The binder covers a surface of β-strands and neighbouring loops on a DUF2218 domain-containing protein from an unclassified Microbulbifer, a patch that mixes charged, polar and aromatic side chains. The binder is a nanobody of 115 residues. Nothing here is measured in a lab: the structures are computed, and each effect is judged from a model's assessment of the interface.

Target sequence: MSTINKVEAEHDSQFLAFSTVIHIDSQKMIRRLCKHFAHKVNARWSSERGHIEFDMGFCDMNGSGDQLDLRCGANSGAELKEIIDCIDSHFLRFAKGVECSPQWNLMNS

Starting nanobody: QVQLQESGGGLVQPGGSLRLSCAASGSTSSIFNMGWYRQPPGKQREWVATITDKGRTFYADSVKGRFAISRDNAKNTVYLQMNDLKPEDTAVYYCNAFTPDGWSWGQGTQVTVSS

This is the structural model for those sequences.
């Protein structure tokens, strides 16, 4: 998987990214991610939706049963990368499976 | 369910200004954030700006310093002040909201920057 390396080269001009993860319990993942971050930042969720407002950007989570759509935005490419890396690392920890890692696409491609 | 209605688009000369509005109606009590996207002719839709329910703002690099997003909570309306407009800002501008029901989109308003 080499998509992350391409994102690094384009981060300075692209400040929004999307990911779709399938074969995952979206409600459980949203709850785990949002509860983890809630003692540090403004995080809110309901069963199929989650929103995390980091100091440097945001992450929206839209669940549909076994599918989870993520939308992350920031005011710079470097800050977007920090958010993506943070989400990826916690996602791997909570999903317990390599095949459940997010793959990110920048807005406009 | 949230319904979004954009307004304020039109024809303007380069260097000019426009203010877009997006009025939200329906189940508006729990909107997480609102924002603007645009689709230039022959291109894919691109992100422009987002404002969160806490009032934090985020902008695409191409519009920073020229565009300002703001919100009137009493009216459930989000604005996009567009200054120093350029021909490349020509696009259909779409309002977006993220809510407990998911993402909602408006039908769009045309902005054309041309001499």

Numbering is sequential along each chain, with no antibody scheme applied. At the start, CDR1 lies near the target's R44, R49, H51 and D60. CDR2 runs past target E53 and F58 to N75, while CDR3 meets target R49, N62 and R71. The framework also takes part, reaching target F15, L16 and M107. Every substitution is in the nanobody, and each variant is made from the running best and compared with it.

## T57->I + F58->R

In CDR2, T57 hydrogen-bonds through its backbone to target N75, and the binder's F58 rests against target G57, F58, A74 and N75. The pair is predicted to impair binding severely, and the model cannot place the variant reliably. Putting a charge where a ring lay on a largely nonpolar patch is a plausible cause, but the two effects cannot be separated.

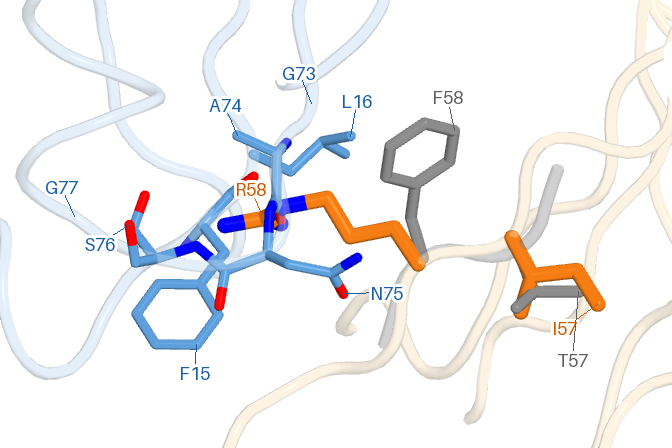
T57->I + F58->R, laid onto the earlier design's pose near target F15, A74 and N75, with old side chains in gray, new ones in orange and target residues in blue. Dashes in these pictures mark polar contacts in a single prediction; only those that persist from model to model count as bonds in the text.

## G102->M

G102 in CDR3 only grazes target R49 and N62. Methionine is predicted to impair binding greatly, leaving no trustworthy complex. So little contact does not explain the loss; the loop may need glycine's flexibility or small size.

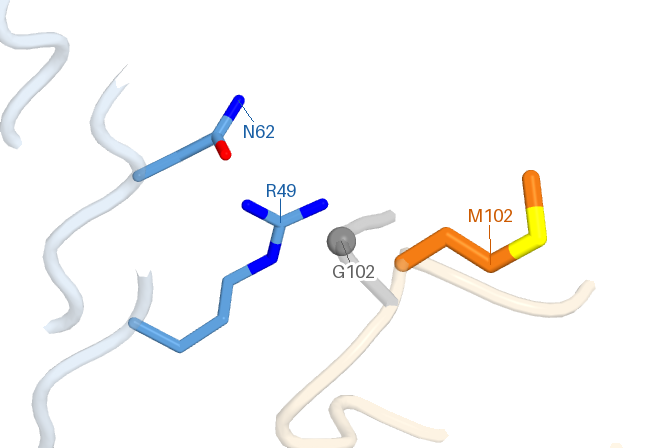
G102->M beside target R49 and N62.

## T52->K + Y59->V

Both sites are in CDR2: T52 touches and hydrogen-bonds to target E53, and the backbone of Y59 bonds to target N75. Predicted binding is badly impaired, and the docking becomes uncertain. Lysine complements glutamate in charge but may be too long for a spot that threonine already fills. The valine could equally be responsible.

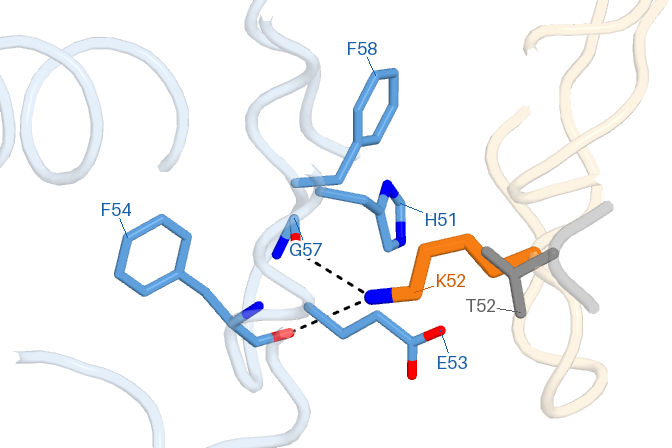
T52->K, with target H51, E53 and F58 nearby.

## F32->Q

F32 in CDR1 lies against target R44, R49 and H51. With glutamine, the model predicts a large impairment of binding and finds no dependable arrangement. Arginine and histidine stack well with aromatic rings, and a flexible amide probably offers them too little surface.

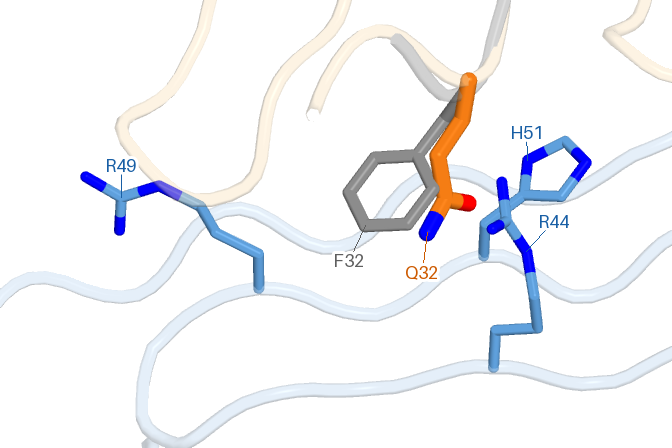
F32->Q, overlaid on the earlier design's pose, with target R44, R49 and H51.

## K54->H + F98->W

K54 in CDR2 contacts target N42 and E53, while F98 in CDR3 sits among target R49, D60 and N62. Together the substitutions are predicted to impair binding sharply. No reliable structure emerges, so crowding by the larger ring at 98 is only a guess, and the histidine may contribute.

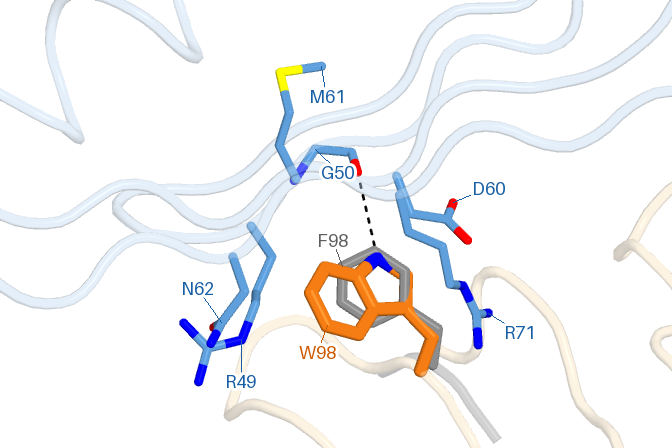
F98->W among target R49, D60, N62 and R71.

## R56->N + D101->E

R56 in CDR2 forms a salt bridge with target E53 and hydrogen-bonds to the backbone of target F54 and D55. D101 in CDR3 uses its own backbone to bond to target R49. This variant is predicted to impair binding heavily, and its placement is uncertain. Asparagine lacks arginine's charge and reach, which makes it the likelier cause, though this pair alone cannot establish that.

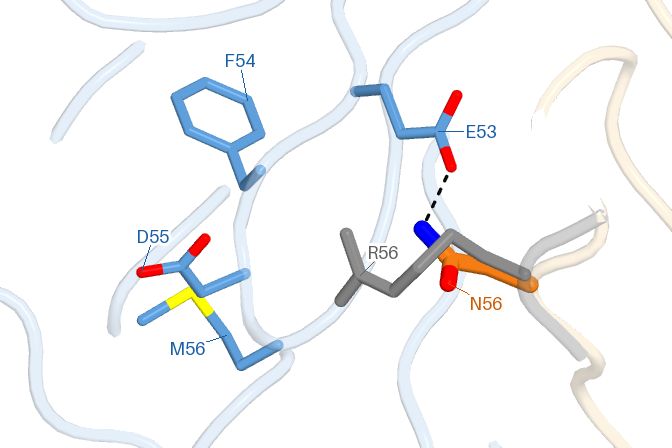
R56->N next to target E53, F54 and D55.

## D53->V

D53 in CDR2 makes a salt bridge with target R44 and also lies close to the like charge of target E53. Valine is predicted to improve binding, and the variant becomes the running best. The new side chain only brushes target N42, R44 and E53. The gain therefore probably comes from removing repulsion, which appears to outweigh the lost salt bridge.

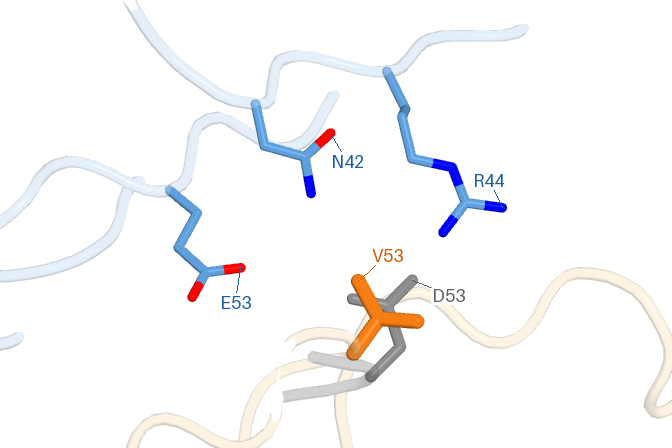
D53->V near target N42, R44 and E53.

## D101->R

The contact of D101 in CDR3 is its backbone hydrogen bond to target R49. Arginine here is predicted to impair binding markedly, with no credible docking. Although the bond needs no particular side chain, a positive charge so near target R49 may be repelled.

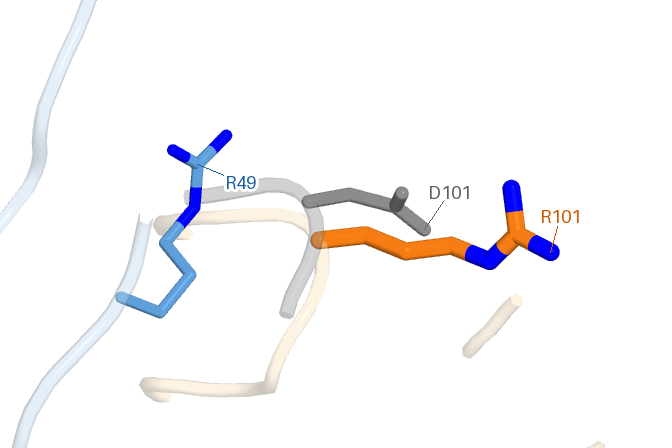
D101->R alongside target R49.

## F98->Y

In the running best, F98 of CDR3 nestles against target R49, D60, M61 and N62. Adding a hydroxyl is predicted to impair binding drastically, and the model no longer settles on a complex. The site may have no room beyond a phenyl ring, which would also fit the earlier variant containing tryptophan.

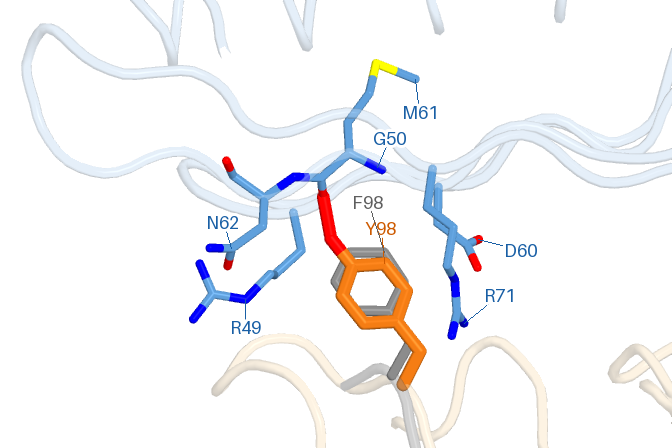
F98->Y surrounded by target R49, D60, M61 and N62.

## F58->L

The binder's F58, in CDR2, now covers target M56, G57, F58, A74 and N75. For leucine the prediction is severely impaired binding, without a reliable pose. Hydrophobicity alone seems insufficient. Taken with the earlier arginine variant, this suggests a need for a flat ring, which can lie close against the target's glycine and alanine.

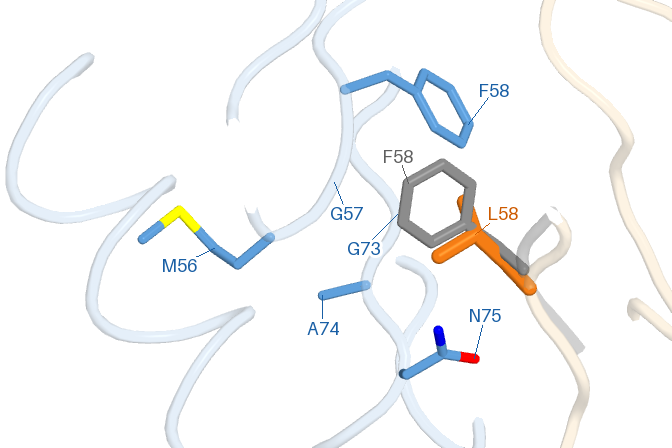
The binder's F58->L facing target G57, F58, A74 and N75.

## T99->G + W103->S

In CDR3, T99 makes only glancing contact with target R49, whereas W103 spreads over target N62, D69 and R71. The combination is predicted to impair binding greatly. G99 still skims target R49, but S103 has no lasting contact. Binder F32 picks up target G50, F98 loses target M61, and the backbones of P100 and D101 lose their bonds to target R49. Removing the large ring and adding a flexible glycine could each unsettle the loop.

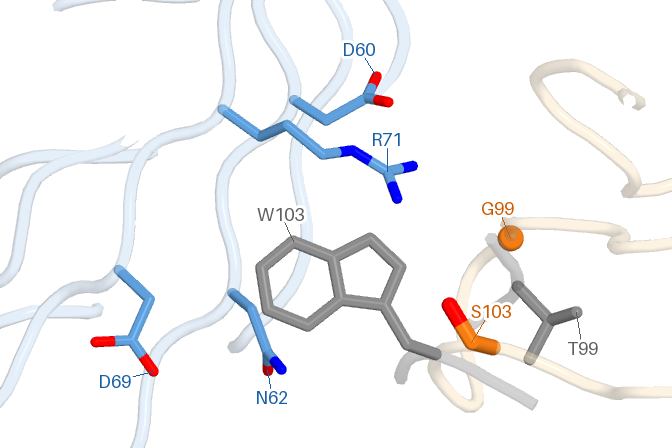
T99->G + W103->S, with target D60, N62, D69 and R71.

## R56->I

At this stage R56 in CDR2 leans on target E53 and hydrogen-bonds to the backbone of target D55. A large impairment of binding is predicted for isoleucine, and the binder's position becomes doubtful. Isoleucine's side chain cannot donate hydrogen bonds. Like the asparagine variant, it suggests that this acidic edge favors a long, positive donor.

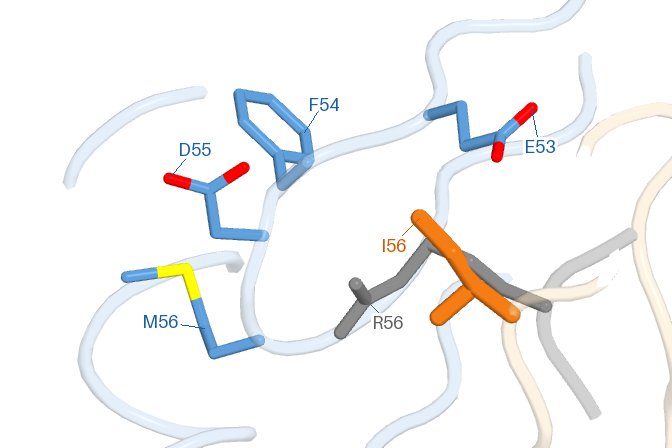
R56->I near target E53 and D55.

## F32->Y

F32 in CDR1 still rests on target R44, R49 and H51. Tyrosine is predicted to impair binding substantially. Its ring keeps target R44 and H51 but loses R49, and the neighbouring binder N33 loses a hydrogen bond to target H51. The hydroxyl may force the ring to shift, so being aromatic is apparently not enough.

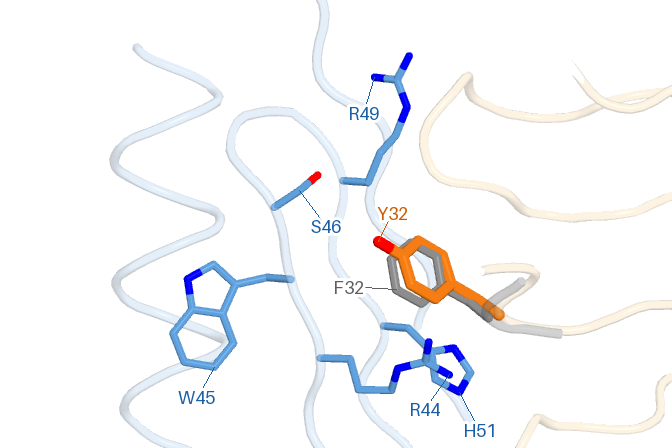
F32->Y among target R44, R49 and H51.

## N33->T + K54->T

N33 in CDR1 touches target H51 and hydrogen-bonds to it and to target D60. K54 in CDR2 lies against target N42 and E53. The two threonines are predicted to improve binding and join V53 in the running best.

T33 keeps the bond to target D60, and T54 forms a new one to target E53. Binder T52 gains contact with target H51 and V53 settles against target R44, while binder F58 loses target M56. Shorter side chains may let the loops sit closer, but neither substitution can be credited alone.

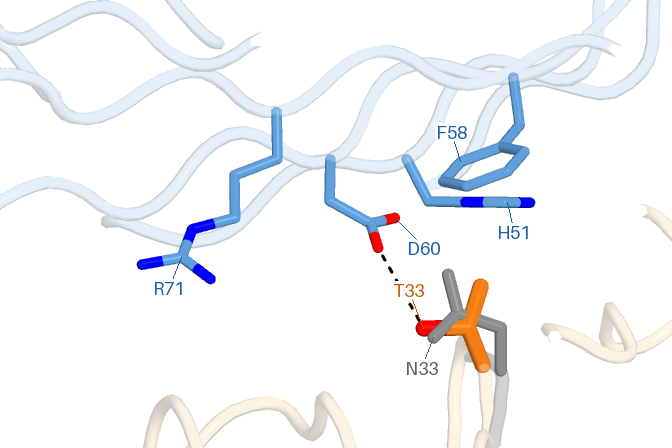
N33->T near target H51, F58 and D60.

## F32->W

With T33 now beside it, F32 in CDR1 continues to contact target R44, R49 and H51. Tryptophan is predicted to improve binding and is carried forward. It retains those partners and extends to target W45, S46 and G50. Framework E46 also gains target S109, while P100 loses its backbone bond to target R49.

The broad indole probably covers this patch in a way that neither glutamine nor a hydroxyl-tipped ring can. Those two were tried before the threonines arrived, however, so the comparison is imperfect.

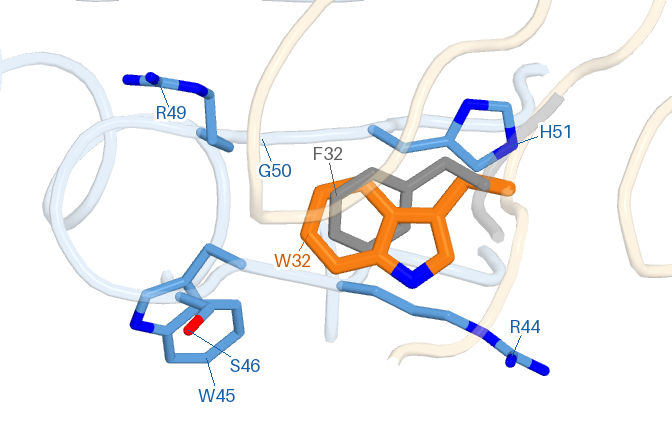
F32->W with target R44, W45, S46, R49, G50 and H51.

## T50->P

T50 in CDR2 touches target F58. Proline is predicted to impair binding strongly. It keeps that contact, and binder T52 also reaches target F58, but framework K64 no longer rests against target F15 and N75. Proline has no backbone NH and restricts the chain, so it may distort the strand leading into CDR2.

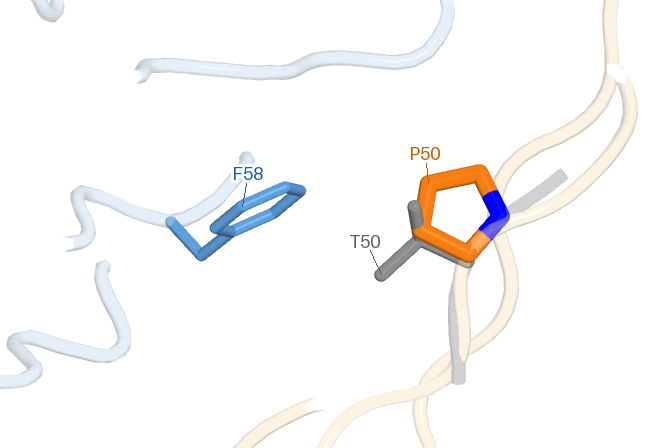
T50->P opposite target F58.

## W103->H

W103 in CDR3 spans target N62, D69 and R71. Histidine is predicted to impair binding, though less severely than the pair containing serine. The smaller ring reaches only target N62. Binder T52 gains target F58, but W47 loses target M107 and K64 loses target F15. Tryptophan's breadth probably helps hold the whole binder in position.

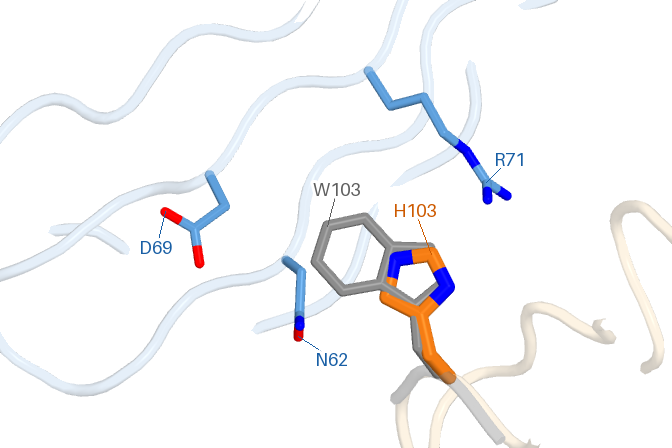
W103->H beside target N62, D69 and R71.

## D101->E

D101 in CDR3 still bonds through its backbone to target R49. Glutamate is predicted to leave binding essentially unchanged, so the running best keeps aspartate. The bond survives, and unlike arginine, glutamate preserves the negative charge. This points to R56->N as the main problem in the earlier pair, although the background has since changed.

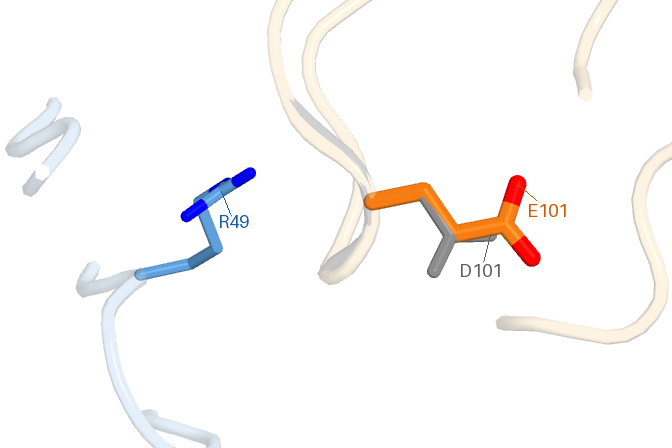
D101->E next to target R49.

## What the predictions favor

The best design overall carries F32->W + N33->T + D53->V + K54->T. It is predicted to bind far better than the starting nanobody, and its interface is modelled with confidence.

Final sequence: QVQLQESGGGLVQPGGSLRLSCAASGSTSSIWTMGWYRQPPGKQREWVATITVTGRTFYADSVKGRFAISRDNAKNTVYLQMNDLKPEDTAVYYCNAFTPDGWSWGQGTQVTVSS

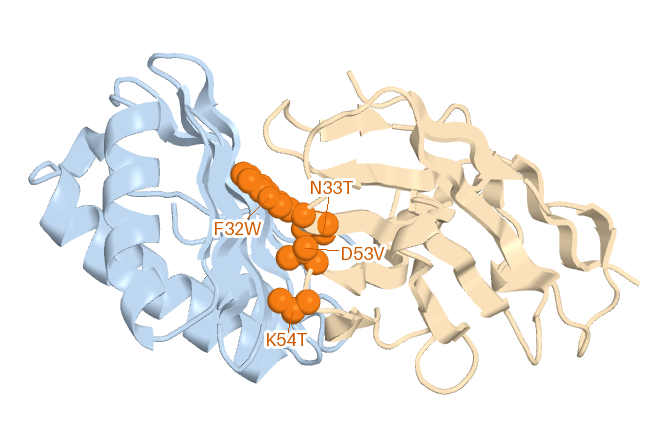
The whole final complex, with the target in pale blue, the binder in pale orange and the side chains that differ from the start as orange spheres.

The predictions favor well-fitted aromatic rings at four binder positions. Tryptophan suits 32, over target R44, R49 and H51, and also 103, across target N62, D69 and R71. Phenylalanine suits 58, against target G57, F58 and A74, and also 98, between target R49, D60 and N62.

Around target E53, the models prefer arginine at binder 56, an uncharged valine at 53, and hydrogen-bonding threonines at 52 and 54. Threonine at 33 bonds to target D60, though the evidence for 33, 52 and 54 comes only from paired substitutions. Either acidic residue serves at 101. Framework Y37, E46, W47, D61 and K64 also contact the target but remain untested.

The predictions argue against smaller or nonaromatic side chains at the ring positions, tyrosine at 32 or 98, and losing arginine at 56. They also disfavor aspartate at 53, arginine at 101, proline at 50 and a bulky methionine in place of G102.